Designing a minibinder for a plant NF-Y-type histone-fold protein

Our target is a transcription factor CBF/NF-Y/archaeal histone domain-containing protein from green plants.

Target sequence: MSAENSGDEREGAVRDQDRLLPVANISRIMKKSLPGNAKIAKDAKETVQECLSEFISFITSEASDKCQRERRKTVNGDDLLWAMETLGFDDYVGPLKSYLNKFREAEKRAMAANAKEKREDKAAAGGAD

Starting binder: MSFKDEILAIVLEQALKLLGLYEIINNDDDDDDDKKKNEEISRALKAAAKFLREETRRRRRRR

The two are predicted to dock like this:
């Protein structure tokens, strides 16, 4: 092996360091399921990071293919659900469907509230004549 | 927290349940000290993550 390491990767695997989810995201993800004062070993955080990053990349790739076939630019929750079912992750889908329904309802309320607030701000500015 | 982050939290939790390890995370036993409990939780999370990795790679090979 020469001293020049220009593009020669001896480990044979794609490096995950440039495609990994941020550590902050991993911490938030784990805390959802953990007691509030839990302290998790660094190697466990790294393992979770690698595994979840690999998983979401795989699911997103399949969901993106669906979006492209439907001529859409943005992957949504339904695309991810479809990809998980298509790829055989059926055991994970039930809890996820419940969450996605709640997420859509919350998103609808937030958009309605924002639109109403925007109209009130415009009306107030106009009424200040 | 983004919806992808929430999805991943649900998936990790489900992996723990599929392995029968969720009870380690949710154990309220006051007899355990925090250090020992944190070590058990770390081991359970690693196991669940590795299980999900193997499930992912198995399906990727099929694709």
């Amino acid at each position: 092996m020469s001293a020049e390491n220009s593009g020669d990767e001896r480990e044979g695997a794609v490096r995950d360091q440039d495609r990994l989810l941020p550590v902050a995201n991993i911490s938030r993800i784990m805390k959802k399921s953990l007691p509030g004062n839990a302290k998790i070993a660094k190697d466990a955080k790294e393992t979770v990071q690698e595994c979840l990053s690999e998983f979401i990349s795989f699911i997103t790739s399949e969901a993106s293919d669906k979006c492209q076939r439907e001529r859409r630019k943005t992957v949504n929750g339904d695309d991810l659900l479809w990809a998980m079912e298509t790829l055989g992750f059926d055991d994970y889908v039930g809890p996820l469907k419940s969450y996605l329904n709640k997420f859509r309802e919350a998103e609808k309320r937030a958009m309605a509230a924002n639109a109403k607030e925007k109209r009130e701000d415009k009306a107030a500015a106009g009424g200040a004549d | 927290m983004s919806f992808k982050d929430e999805i991943l939290a649900i998936v990790l939790e489900q992996a723990l349940k599929l392995l029968g390890l969720y009870e380690i995370i949710n154990n309220d036993d006051d007899d355990d000290d925090d250090k020992k409990k944190n070590e058990e939780i770390s081991r359970a999370l690693k196991a669940a993550a590795k299980f999900l990795r193997e499930e992912t790679r198995r399906r990727r090979r099929r694709r």

Every structure and binding outcome here is a computational prediction, and none comes from an experiment.

We begin with two mutations in the binder, R59N and R62K. R59 lies against the target's F58, L87, G88 and F89, hydrogen-bonding to the backbone of L87 and G88, while R62 only grazes L87. Predicted binding drops sharply, and no reliable pose emerges. Short, polar asparagine may cover this greasy patch poorly, though we cannot separate the two mutations.

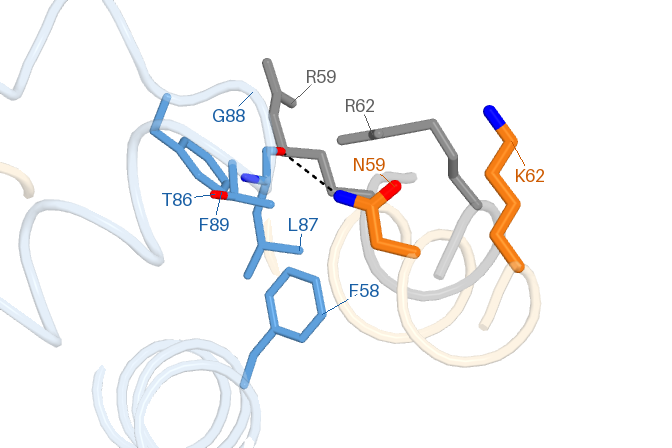
R59N and R62K beside the target's F58 and L87 to F89, with old side chains gray, new ones orange and target residues blue. Throughout, dashed lines are the polar contacts of just the one model drawn; the description keeps to bonds found in a majority of the models.

Next come L18N and T56Q. L18 rests on the target's D91 and Y92, and T56 on its E54 and F58. Together they are predicted to impair binding severely. The model cannot place the binder with confidence, perhaps because polar amides now face aromatic rings.

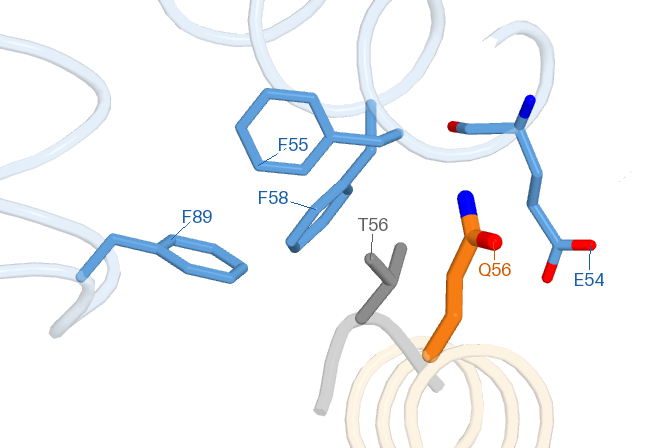
T56Q, overlaid on the earlier pose, near the target's E54, F55, F58 and F89.

Now consider S42Q and A49D, in the third helix. S42 hydrogen-bonds to the backbone of the target's A41, and A49 nestles against its T47, V48 and C51. Versus the working design, still our starting sequence, this variant is predicted to bind far worse. Its pose is uncertain, but burying a charge where alanine fits would plausibly be costly.

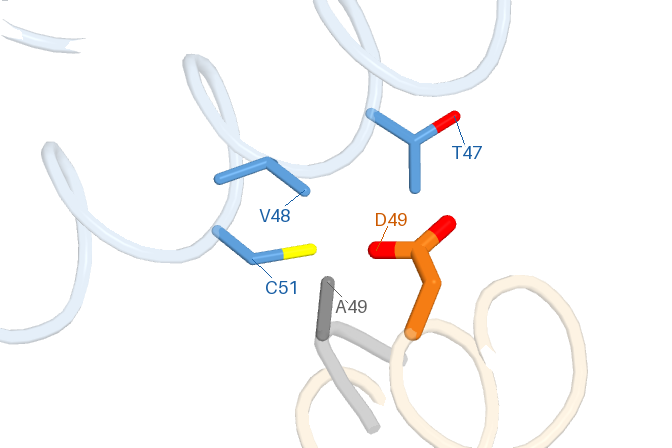
A49D, overlaid on the earlier pose, with the target's T47, V48 and C51.

L18I revisits the leucine on the target's D91 and Y92, and I25N replaces an isoleucine touching its L34. Predicted binding goes down. I18 reaches only Y92, and N25 makes no lasting contact. The lost packing probably outweighs new contacts from the binder's I41 and L45.

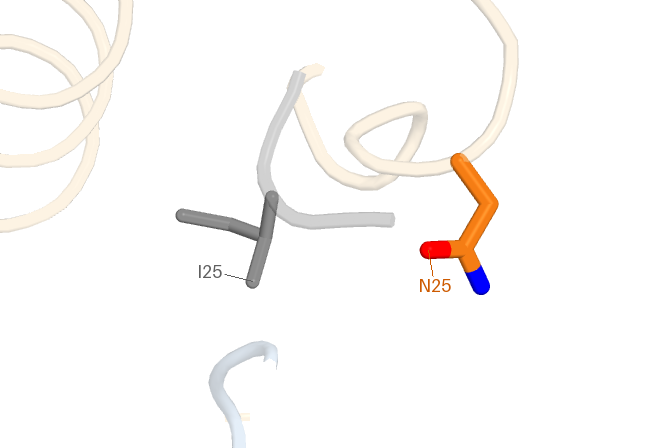
I25N, with the old binder overlaid on the new pose and no target residue near enough to draw.

The next step pairs A9L with R59F. A9 touches the target's I29 and K32, and R59 is the arginine on the patch from F58 to F89. We predict essentially no effect on binding, so the working design stays. Both new residues keep the same neighbors, although F59 gives up the backbone hydrogen bonds. Those bonds appear dispensable, at least in this combination.

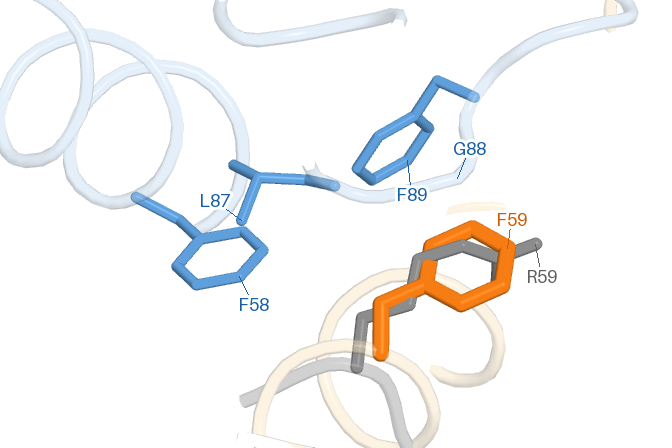
R59F with the target's F58, L87, G88 and F89.

Now we try F3L, Q14M and N38D. F3 contacts the target's G77, L80, Y99 and F103. Q14 hydrogen-bonds to the backbone of its D91 and touches Y92, while N38 bonds to the backbone of its K39. Against the working design, this trio is expected to bind far worse. With three sites changed and no dependable pose, we cannot assign the cause.

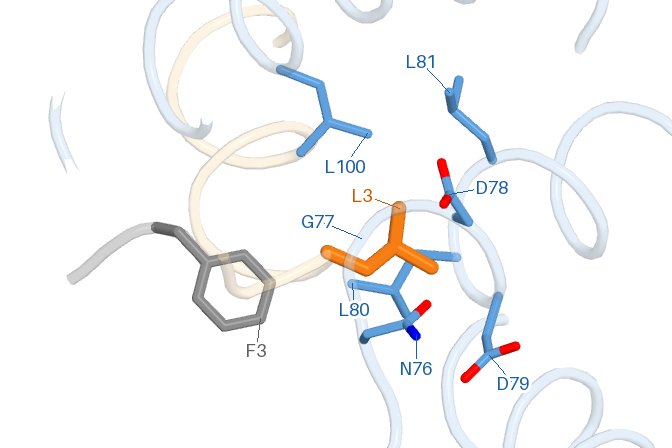
F3L, overlaid on the earlier pose, near the target's N76, G77, L80 and L100.

E6D, I10F and L52R follow. E6 forms a salt bridge with the target's K32, and I10 sits on its P95, L96 and Y99. The binder's L52 meets the target's F55 and Y92. Computed binding falls steeply, leaving no trustworthy pose. Putting arginine into a hydrophobic contact is one suspect, but a shorter acid or a bulkier ring could also contribute.

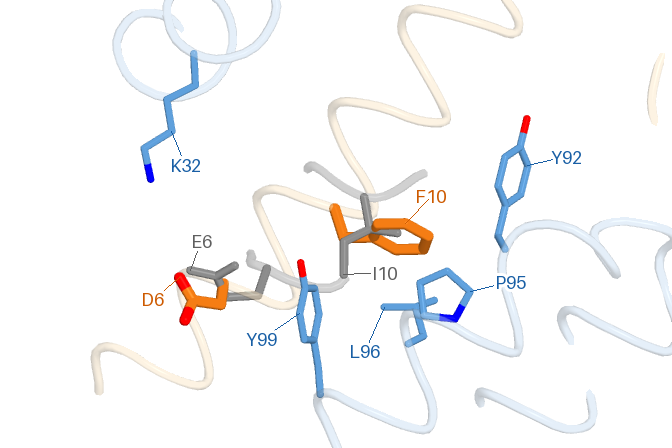
I10F and E6D with the target's K32, Y92, P95, L96 and Y99.

Take S42N with R59L. The serine has its hydrogen bond to the target's A41, and the arginine spans F58 and the L87 to F89 stretch. These mutations are predicted to improve binding, and they become part of the working design. N42 bonds to the backbone of both K39 and A41 on the target and packs against I40, A41 and A44. L59 keeps just G88 and F89. The amide's richer contacts are an attractive explanation, but neither mutation is tested alone.

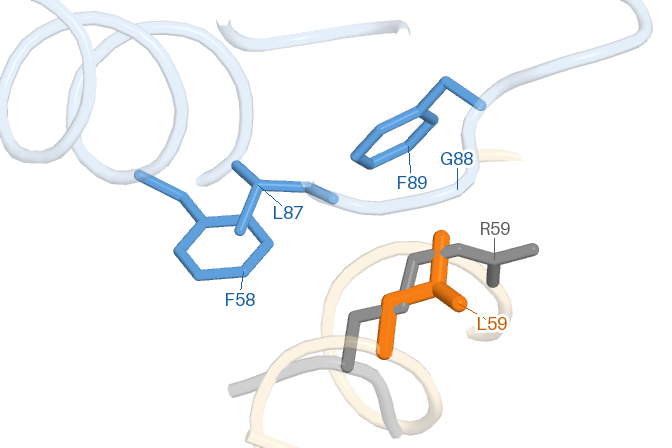
R59L with the target's F58, L87, G88 and F89.

On that background we make L8Y, I10F and L18V. L8 sits among the target's L21, I29, L52, F55 and I56. I10 lies on its P95, L96 and Y99, and L18 on its D91 and Y92. Versus the working design, predicted binding is far worse. Y8 trades F55 for L80, F10 keeps its neighbors, and V18 loses steady contact. The binder's Q14 also loses its hydrogen bond, so the larger rings may be shifting the first helix.

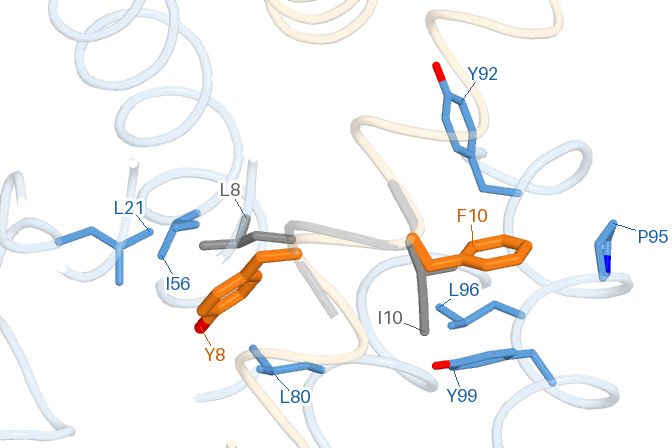
L8Y and I10F with the target's L21, I56, L80, Y92, P95, L96 and Y99.

Next are A15M, T56K and L59K. A15 just brushes the target's Y92, T56 lies on its E54 and F58, and L59 covers its G88 and F89. Predicted binding declines steeply, with no convincing pose. Lysines may sit badly on this aromatic surface, although arginine is accommodated at 59, so charge alone is an incomplete explanation.

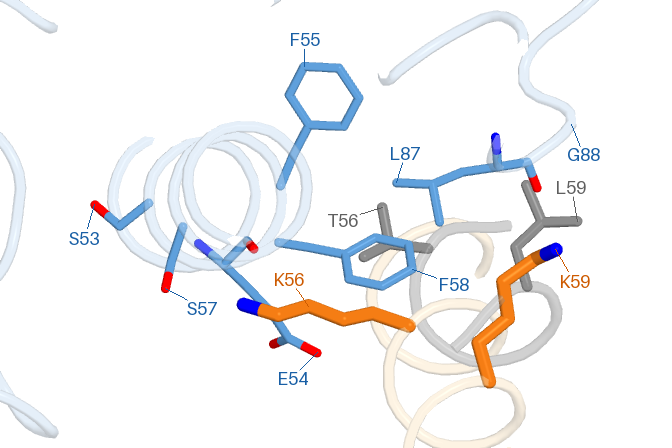
L59K and T56K, overlaid on the earlier pose, near the target's E54, F55, F58, L87 and G88.

We now combine F3L, L12F and R63N. In the working design, F3 touches the target's G77, Y99 and L100, and L12 touches its M30. R63 contacts its F58 and L87 and pairs with its E62. The set is predicted to strengthen binding, and all three are carried forward. F12 extends from M30 to the target's V48 and L52, N63 hydrogen-bonds to the backbone of L87, and the binder's E13 gains a bond to the target's S33. L3 only skims N76 and G77. Fuller hydrophobic packing at 12 may be the benefit, though the credit belongs to the group.

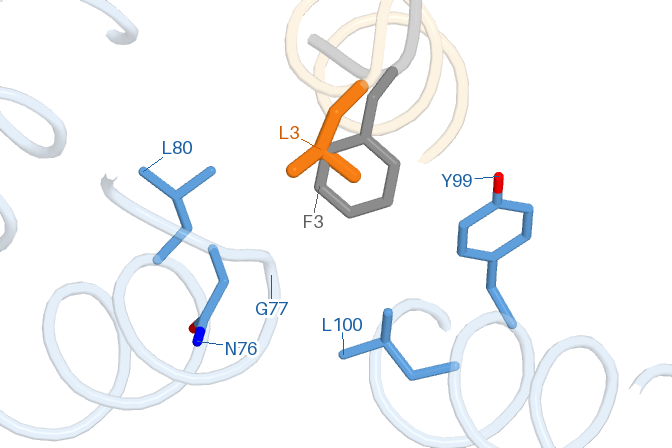
F3L with the target's N76, G77, L80, Y99 and L100.

Then come A15D, L45K and L59M. A15 is barely in reach of the target's Y92, L45 packs against its M30, L34, I40 and A44, and L59 lies on its G88 and F89. Relative to the new working design, this variant is predicted to bind worse. D15 gains a hydrogen bond to Y92 and M59 adds F58, but K45 loses I40 and A44. A charge in that hydrophobic cluster probably costs more than the additions return.

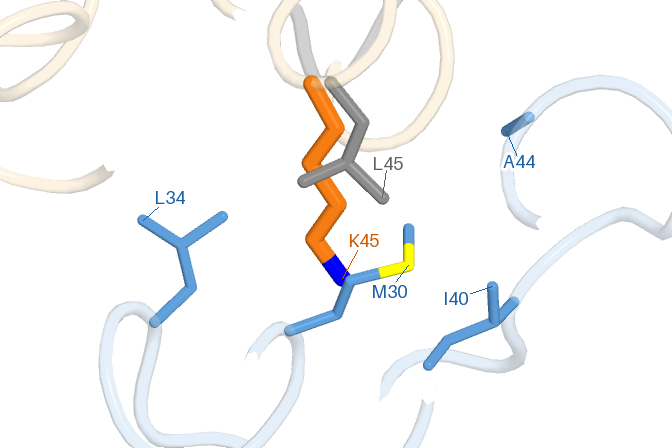
L45K with the target's M30, L34, I40 and A44.

Consider L8K, I10W and F51M. L8 is enclosed by the target's I29, L52, F55 and I56, I10 rests on its P95, L96 and Y99, and F51 hardly reaches its Y92. Modelled binding goes down sharply, and the binder finds no reliable placement. A buried lysine and an oversized tryptophan are both plausible causes.

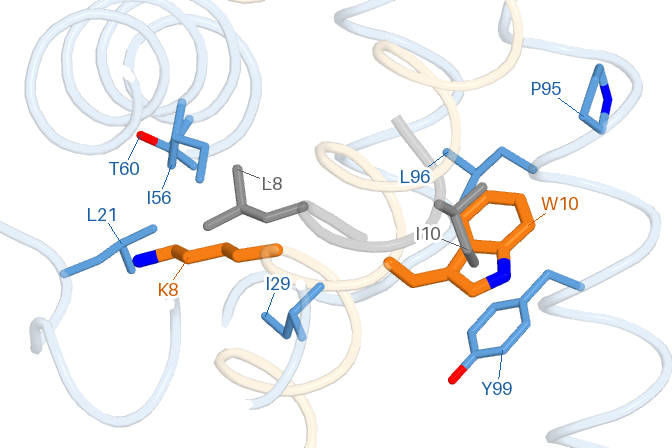
L8K and I10W with the target's L21, I29, I56, P95, L96 and Y99.

We turn to L16H, K46E and R57M. L16 grazes the target's S33, while K46 and R57 form salt bridges with its D43 and E54, respectively. The mutations are expected to impair binding greatly. There is no firm pose to inspect, but neither salt bridge can survive, and E46 would probably repel D43.

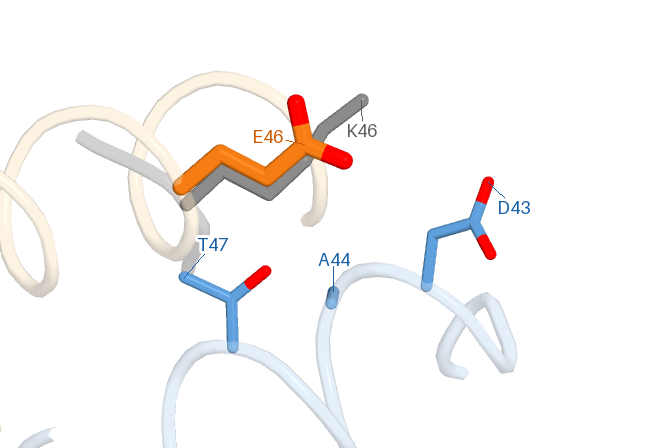
K46E with the target's D43, A44 and T47.

L3A and R57P change a residue that skims the target's N76 and G77, and the arginine paired with its E54. Versus the working design, predicted binding is much worse. Neither new residue holds a steady contact, and the binder's N63 loses its hydrogen bond. Proline likely disrupts the third helix, on top of removing the charge.

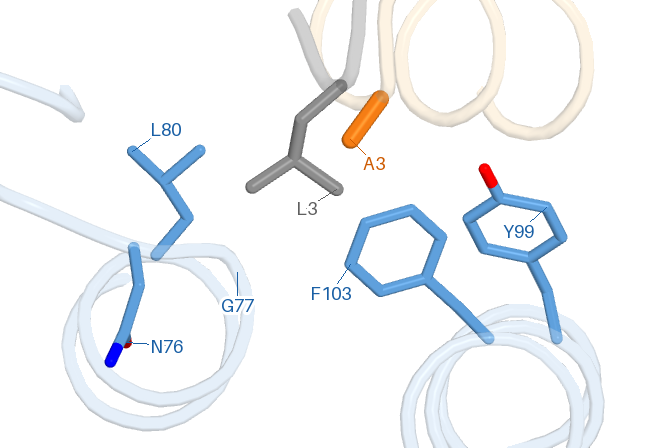
L3A with the target's N76, G77, L80, Y99 and F103.

Q14M and N38D now return as a pair. Q14 bonds to the backbone of the target's D91 and touches Y92 and P95, and N38 bonds to the backbone of its K39. Predicted binding falls a long way. D38 keeps its contacts, and M14 keeps its packing but cannot make the hydrogen bond. That loss is the visible suspect, though the new charge at 38 may matter too. The result suggests this pair could account for the earlier drop alongside F3L.

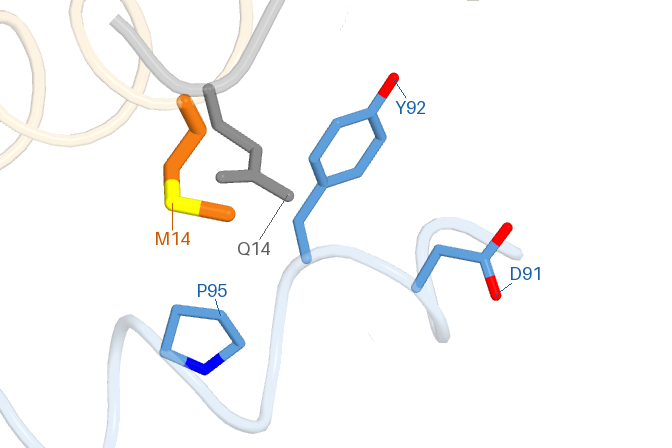
Q14M with the target's D91, Y92 and P95.

The best design overall carries F3L, L12F, S42N, R59L and R63N. It is predicted to bind far better than the start, with a confidently modelled interface.

Final binder: MSLKDEILAIVFEQALKLLGLYEIINNDDDDDDDKKKNEEINRALKAAAKFLREETRRLRRRN

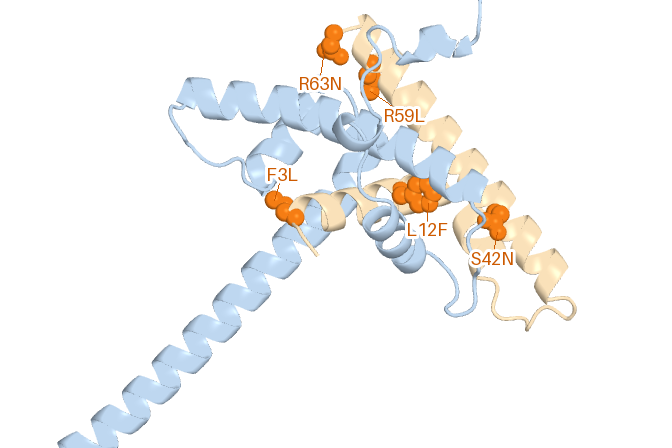
The whole final complex, with the target pale blue, the binder pale orange and side chains that differ from the start as orange spheres.

So what does this target want? Since mutations always come in groups, each preference is an inference. The predictions favor a hydrophobic core supplied by the binder's first and third helices. That means aliphatic residues at 8, 10, 18, 45 and 52, a small alanine at 49, and phenylalanine at 12 reaching the target's M30 and V48. Leucine serves at 59, while position 3 can do without a ring.

Around that core, the predictions favor amides at binder positions 14, 38, 42 and 63, bonding to the target's backbone, and positive residues at 46 and 57, facing its D43 and E54. They disfavor charges in the hydrophobic contacts, aromatic rings at 8 or 10, long polar replacements for T56, and proline within the third helix.